Target, the S23 ribosomal protein from Saprospira: MAYPNFKQSLVWQKTAGFCKALQLGLNSCEQSWYKDSLLLTASRAVNQVALGQEQFHKMAQEQYLLDARQSLSECRSMLALGLELQLLGPNIQEELEAKANEAAAVLYGLVKHLRKQSAAN

Starting binder, a nanobody (VHH) of 113 residues: QVQLVESGGGLVQPGRSLRLSCAASGYTISDEFVAWYRQAPGKQRELVASILDDDGILYADSVKGRFTISRDNGKNTVYLQMNSLKPEDTAVYYCNVGFDAYWGQGTQVTVSS

Modelled complex:
Amino acid sequence: MAYPNFKQSLVWQKTAGFCKALQLGLNSCEQSWYKDSLLLTASRAVNQVALGQEQFHKMAQEQYLLDARQSLSECRSMLALGLELQLLGPNIQEELEAKANEAAAVLYGLVKHLRKQSAAN
Amino acid sequence: QVQLVESGGGLVQPGRSLRLSCAASGYTISDEFVAWYRQAPGKQRELVASILDDDGILYADSVKGRFTISRDNGKNTVYLQMNSLKPEDTAVYYCNVGFDAYWGQGTQVTVSS
């Protein structure tokens, strides 16, 4: 059985890279509810991307990628909250938000590409 | 049919500059994902720089501040300006458009003293 290797895709690599940056940037965070919730949400985005890359149908792929982007938006909200609650310093929050934005932009770019292919019918 | 033709590679000394070009035909690159990747011998192909559909620009950490990706929609061409080249930049550089849709044949960049 031949599956796409999701680890080779840019969208997976950027989403996983964000999750890695979160793990490193939250290493010293003392509030476990914040750290665990943020990492779980980010890992959900990684999983949704992997599921999308394993789809044979582009409409199913698109929905998984949109769900992944929604999870990244939740991460961005939690990063803003972390700054408000002084759980993150402004430099770390800015770095992590930039990584989340990069992953989200790549995800939405792929969604737009898939939509162009469908509209060419 | 879509063709991507890279040019501008070569052998240069550390610290010098090169400018890579990728001319596209049969596919309009405006508002498309465009990227440069590179592959060194024995390594996986890696992203170097990309321009997203919203004109957002991403760079690999190893090239930030040294490399600049750009696009000229009128010439349907993508560029990579590579400044302050280092031996670890030695690789075959590939032009990519439309995510995994289209790839060039690659152009060799060698940085050695």
């Amino acid at each position: 059985m031949a599956y796409p290797n999701f680890k080779q895709s840019l969208v997976w690599q950027k989403t996983a890279g964000f999750c890695k940056a979160l793990q490193l940037g939250l290493n010293s965070c003392e509030q476990s509810w914040y750290k665990d919730s943020l990492l779980l949400t980010a890992s959900r985005a990684v999983n949704q991307v992997a599921l999308g890359q394993e789809q044979f149908h582009k409409m199913a792929q698109e929905q998984y990628l949109l769900d992944a982007r929604q999870s990244l938006s939740e991460c961005r909200s939690m990063l803003a909250l972390g700054l408000e609650l002084q759980l993150l310093g402004p430099n770390i929050q800015e770095e992590l938000e930039a990584k989340a934005n990069e992953a989200a932009a790549v995800l939405y770019g792929l969604v737009k590409h898939l939509r162009k292919q469908s509209a060419a019918n | 049919q879509v063709q991507l033709v890279e040019s501008g590679g070569g052998l240069v000394q550390p610290g010098r500059s090169l400018r890579l070009s990728c001319a596209a035909s049969g596919y309009t690159i405006s508002d498309e994902f465009v990227a440069w990747y590179r592959q060194a011998p024995g390594k996986q192909r890696e992203l170097v720089a990309s321009i997203l559909d919203d004109d957002g620009i991403l760079y690999a950490d190893s090239v930030k501040g040294r490399f600049t990706i750009s696009r000229d929609n009128g010439k349907n061409t993508v560029y990579l300006q590579m400044n302050s080249l280092k031996p670890e930049d030695t690789a075959v550089y590939y032009c990519n458009v439309g995510f995994d849709a289209y790839w060039g044949q690659g152009t060799q960049v060698t940085v050695s003293s």

The site is a helical surface of the target, comprising Gln8, Leu10, Val11, Lys14, Gln53, Lys58 and the stretch from Glu102 to Gln117. Numbering runs sequentially along each chain, not by an antibody scheme. Every structure and outcome here is computed, and none is measured.

Each variant is built on the working design, the best so far, and compared with it. At first this is the starting nanobody, for which the calculation finds no reliable binding position.

Swapping the binder's Leu58 to Phe, in CDR2, gives a poorer predicted binder. The side chain stays hydrophobic but becomes larger and aromatic. Neither version docks convincingly, so no contact explains the drop.

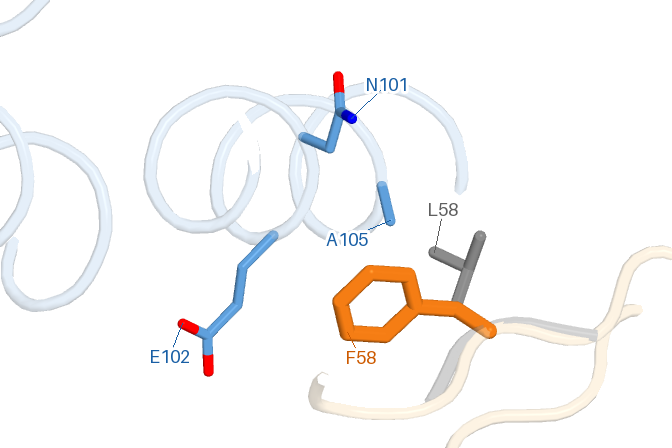
Leu58 to Phe near target Asn101, Glu102 and Ala105, with the old binder laid onto the new pose; close-ups show the old side chain in gray, the new in orange and target residues in blue. In every panel, a dashed line is a polar contact in that particular model; the text counts only contacts that most of the models share.

With Tyr27 to Thr in CDR1, the variant ranks about the same. A small hydroxyl side chain replaces a large one, but the placement remains uncertain, so this says little about what the position needs. Tyr27 stays.

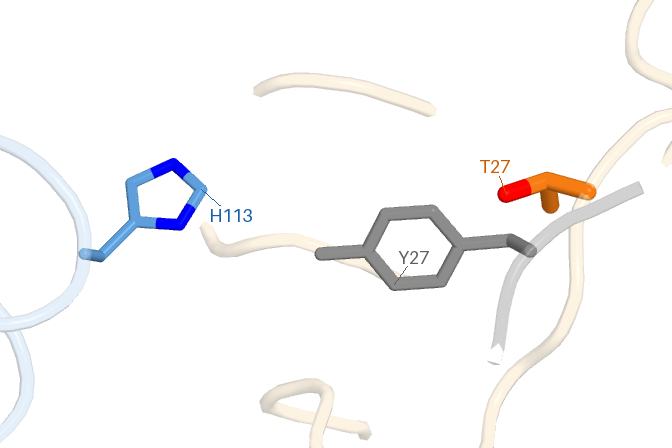
Tyr27 to Thr, with target His113.

Phe99 to Leu, in CDR3, is disfavored by the calculation. Leucine keeps the hydrophobic character but gives up the broad, flat ring. Without a dependable pose, whether that ring is missed at the interface remains open.

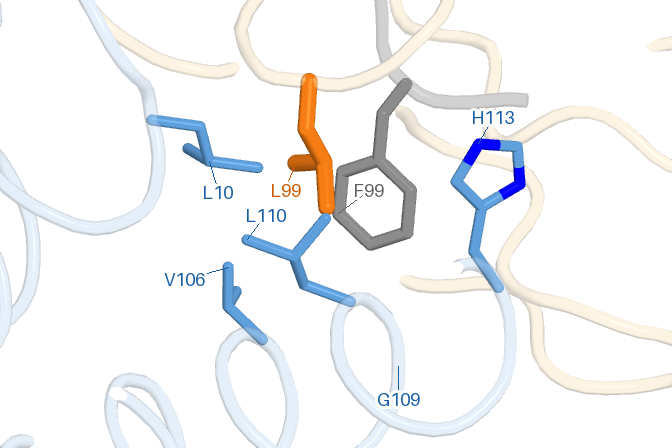
Phe99 to Leu, with target Leu10, Val106, Gly109, Leu110 and His113.

Leu58 to Tyr ranks lower. The hydroxyl adds a possible hydrogen-bonding group to the ring tried earlier, yet the binder still does not settle on the target.

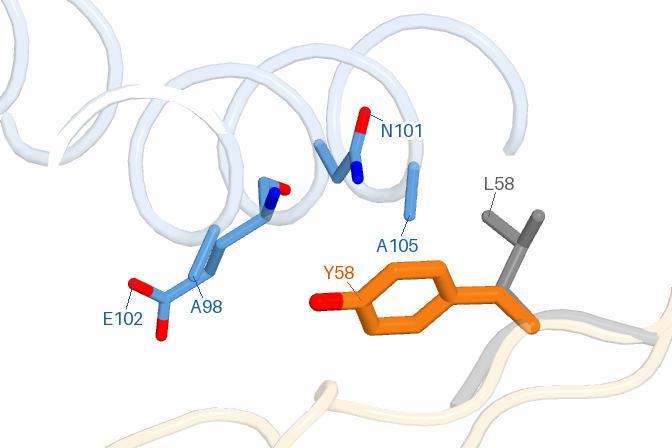
Leu58 to Tyr near target Ala98, Asn101, Glu102 and Ala105, with the old binder laid onto the new pose.

When Leu52 in CDR2 is changed to Trp, predicted binding is weaker. The bulky indole may be hard to accommodate, though the pose is too uncertain to show a clash.

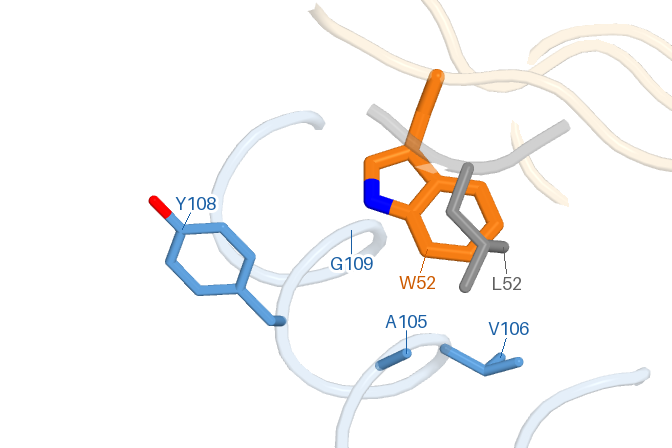
Leu52 to Trp, with target Ala105, Val106, Tyr108 and Gly109.

Phe33 to Leu, in CDR1, makes a poorer predicted binder. It trades an aromatic side chain for a smaller aliphatic one, and there are no trustworthy contacts to compare.

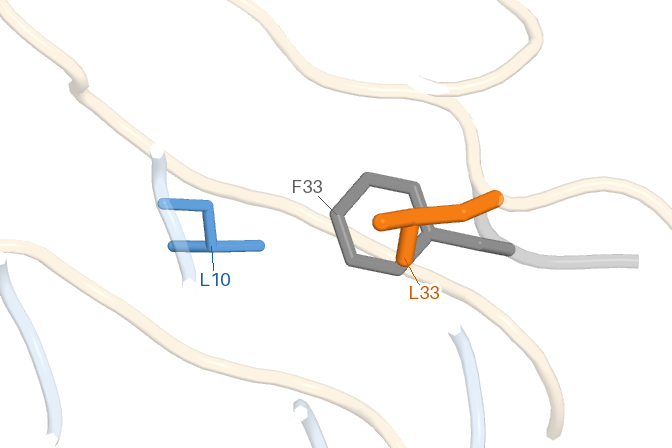
Phe33 to Leu, with target Leu10.

Glu32 to Gln in CDR1, together with Phe99 to Asn in CDR3, ranks lower. One swap removes a negative charge and the other replaces a hydrophobic ring with a small amide. Their effects cannot be separated, and the placement is still unresolved.

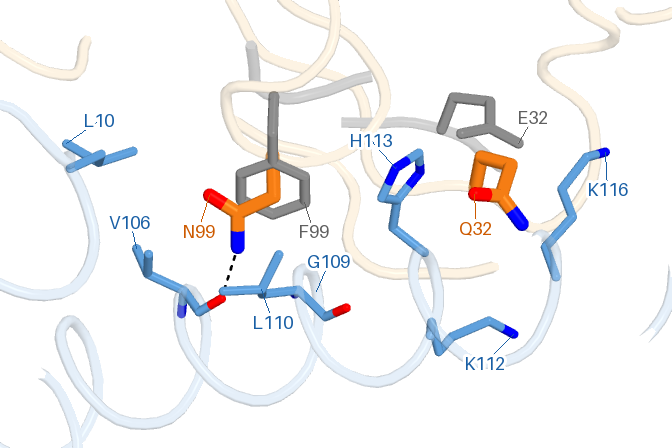
Glu32 to Gln and Phe99 to Asn, with target Leu10, Val106, Gly109, Leu110, Lys112, His113 and Lys116.

The calculation disfavors Leu58 to Thr. A shorter, more polar side chain thus fails to help where larger ones also failed, and again no reliable pose emerges.

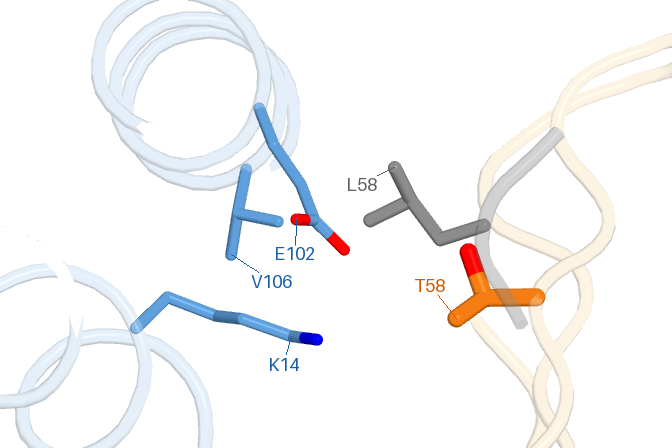
Leu58 to Thr, with target Lys14, Glu102 and Val106.

Gly98 to Thr, in CDR3, weakens predicted binding. Glycine takes little room and allows backbone angles that threonine resists. Either could matter, but the uncertain models cannot tell.

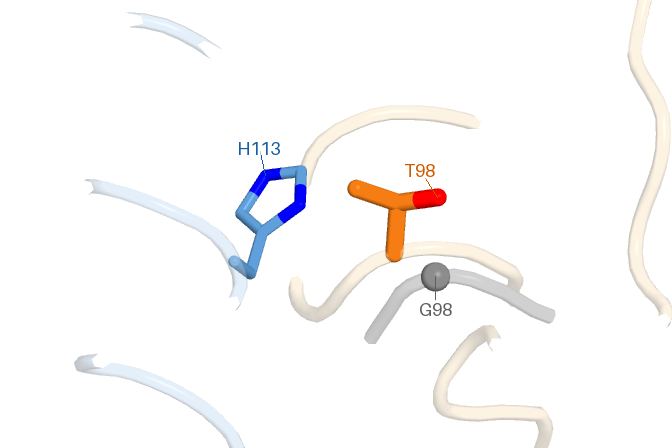
Gly98 to Thr, with target His113.

Leu58 to Asn ranks lower, also without a settled pose. Leucine now outranks Phe, Tyr, Thr and Asn here, which suggests that a medium-sized aliphatic side chain suits the position. The starting sequence remains the working design.

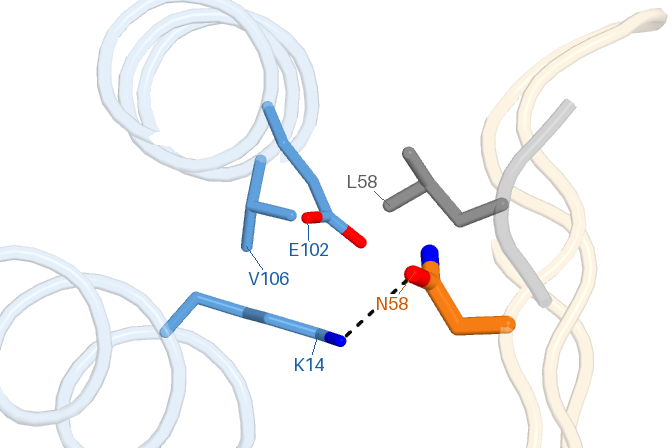
Leu58 to Asn, with target Lys14, Glu102 and Val106.

Leu52 to Ile produces a far better predicted binder and becomes the working design. The nanobody now takes a well-defined position, with Ile52 resting against the target's Ala105 and Val106. Isoleucine has the same atoms as leucine but branches closer to the backbone. That compact shape plausibly fits these small nonpolar residues better than leucine or tryptophan does, so shape seems to matter as well as hydrophobicity.

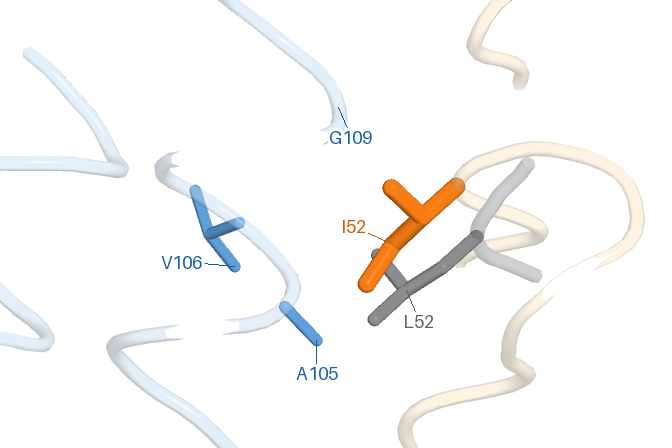
Leu52 to Ile, with target Ala105, Val106 and Gly109.

On this background, Phe33 to Asn is disfavored. Phe33 lies against the target's Leu10, whereas Asn33 makes no lasting contact, and the binder's Leu58 also comes away from target Lys14. A small polar amide is probably a poor substitute beside a nonpolar surface.

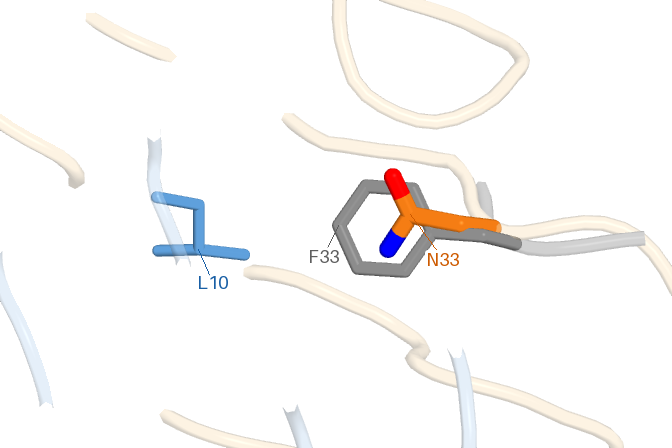
Phe33 to Asn, with target Leu10.

Predicted binding is weaker with Asp53 to Trp, in CDR2. Asp53 forms a salt bridge with the target's Lys112. Tryptophan lies against that lysine and the target's Tyr108, but cannot pair with the charge. The added packing apparently does not repay the lost salt bridge.

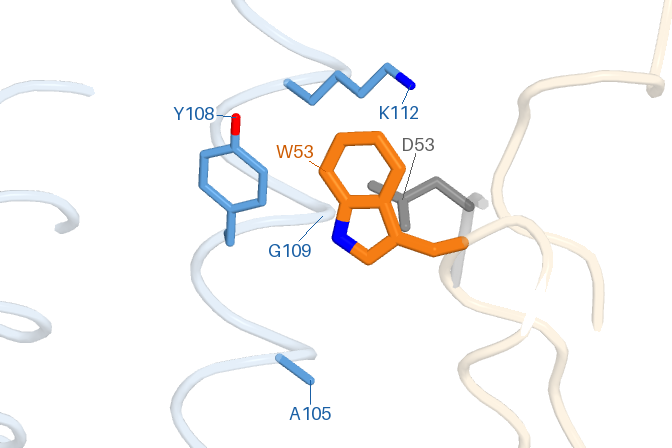
Asp53 to Trp, with target Ala105, Tyr108, Gly109 and Lys112.

Gly98 to Asp ranks far lower. Gly98 only grazes the target's His113, and with aspartate in its place the binder no longer docks reliably. Since threonine was also disfavored, the likely reading is that this spot needs glycine's small size or backbone freedom. A residue can matter while making hardly any contact.

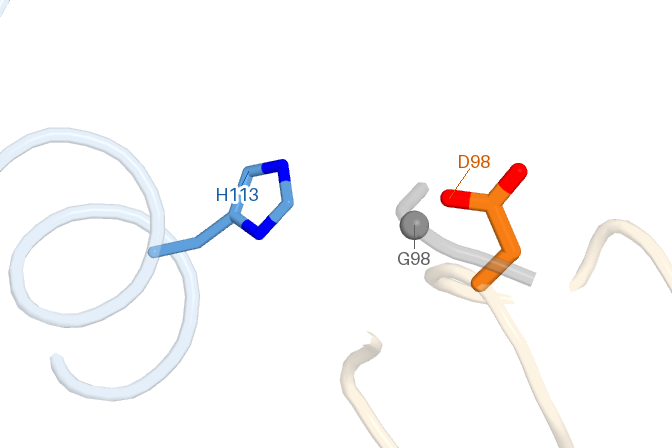
Gly98 to Asp, with target His113.

Ala101 to Glu, in CDR3, is favored by the calculation and joins the working design. Alanine has no consistent contact with the target, while the longer glutamate reaches His113 and Gln117 and hydrogen-bonds to both. These polar contacts seem to outweigh the loss of packing between the binder's Leu58 and target Lys14.

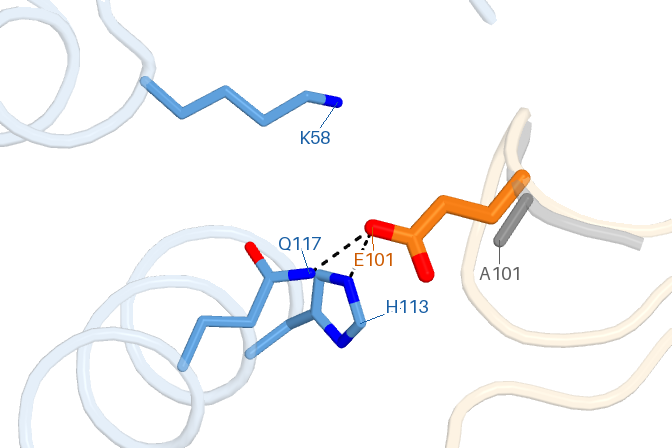
Ala101 to Glu, with target Lys58, His113 and Gln117.

With Glu32 to Asp, predicted binding is stronger, and the swap is kept. Aspartate preserves glutamate's hydrogen bond to target His113 and its salt bridge with target Lys116, and also nestles against the histidine.

The surrounding hydrogen bonds shift too. The binder's Thr28 and Ser30 gain backbone hydrogen bonds with Lys116 as Asp31 loses its own, and Gly98 gains one with His113 as Glu101 loses its bond to that residue. The shorter side chain may let CDR1 sit more snugly on the helix while keeping its charge.

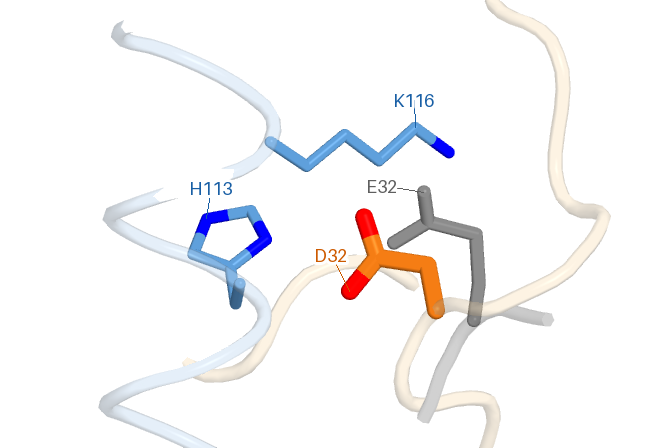
Glu32 to Asp, with target His113 and Lys116.

Glu101 to Asp gives a far poorer predicted binder. In the working design, Glu101 now only brushes the target's His113 and Gln117, yet shortening it leaves the complex without a dependable pose. Such light contacts do not explain so large a drop. Glutamate outranks both alanine and aspartate, so reach may matter here, and the shortening that helps at position 32 does not transfer.

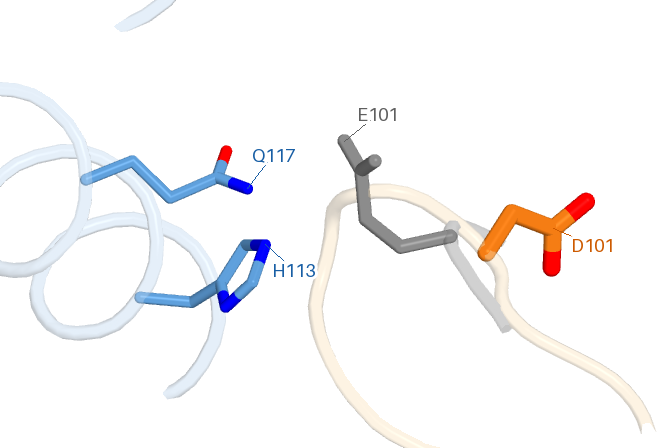
Glu101 to Asp near target His113 and Gln117, with the variant laid onto the earlier design's pose.

Phe33 to Val, combined with Gly56 to Thr in CDR2, ranks higher, and both swaps are kept. Position 33 moves from the target's Leu10 to its Gly109, where the lack of a side chain lets valine approach the helix closely. Thr56 sits against target Ala105, while Gly56 had no persistent contact.

Elsewhere, the binder's Phe99 gains packing with target Leu10 and Val11, and Tyr27 with target Lys116. The binder gives up the Asp32 salt bridge to Lys116, the Leu47 contact with Leu10 and the Gly98 backbone hydrogen bond to His113. The smaller valine may make room for Phe99, but Leu and Asn at position 33 were both disfavored in earlier backgrounds, so shrinking it is no general recipe. Neither swap is tested alone, and the credit belongs to the pair.

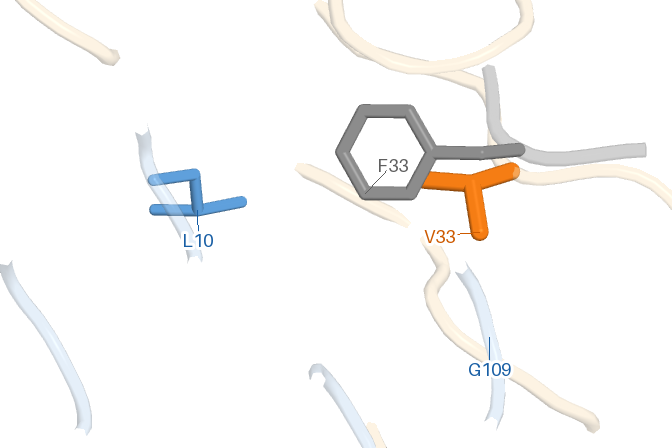
Phe33 to Val, with target Leu10 and Gly109.

This last working design is the best overall. It carries Glu32 to Asp, Phe33 to Val, Leu52 to Ile, Gly56 to Thr and Ala101 to Glu, ranks far higher than the start, and has a confidently predicted interface.

Its sequence: QVQLVESGGGLVQPGRSLRLSCAASGYTISDDVVAWYRQAPGKQRELVASIIDDDTILYADSVKGRFTISRDNGKNTVYLQMNSLKPEDTAVYYCNVGFDEYWGQGTQVTVSS

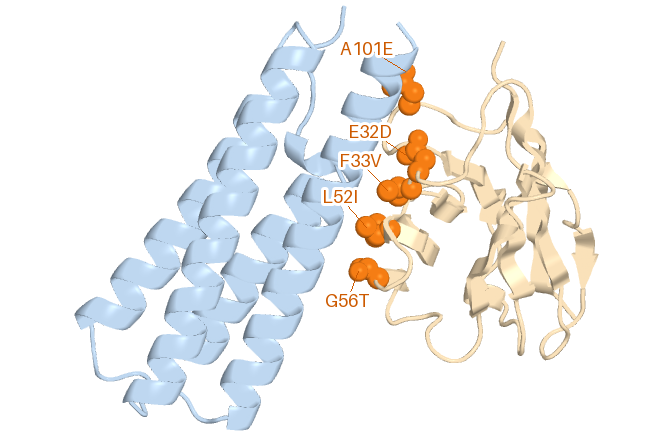
The whole final complex, with the target in pale blue, the binder in pale orange and the side chains that differ from the start as orange spheres.

For this target, the predictions favor a closely fitted nonpolar core. The binder's Phe99 covers target Leu10, Val11, Val106, Gly109 and Leu110. Small or compact side chains that branch near the backbone line the same site: Ile52 against target Ala105 and Val106, Val33 against Gly109, and Thr56 against Ala105. Isoleucine at 52 has the clearest support, while Val33 and Thr56 are supported only together. At the edge, the binder's Leu58 rests against target Glu102.

Around this core, the predictions favor acidic and hydrogen-bonding groups of the appropriate length. The binder's short Asp32 hydrogen-bonds to and lies against target His113. Its longer Glu101 touches the same histidine and, in the final model, forms a salt bridge with target Lys58. The binder's Tyr27 and Tyr102 hydrogen-bond to target Gln117, while target Lys116 is held by packing with Tyr27 and by backbone hydrogen bonds from Thr28 and Ser30. Aspartate is preferred to tryptophan at binder position 53, although its earlier salt bridge is not among the final contacts.

The calculation argues most strongly against Asp at binder positions 98 and 101, where Gly and Glu are the favored residues. It also disfavors Trp at 53 and Asn at 33. On weaker evidence, from variants without a reliable pose, it disfavors Trp at 52, Leu at 33, Thr at 98, giving up the ring at 99, and aromatic or small polar replacements for Leu58.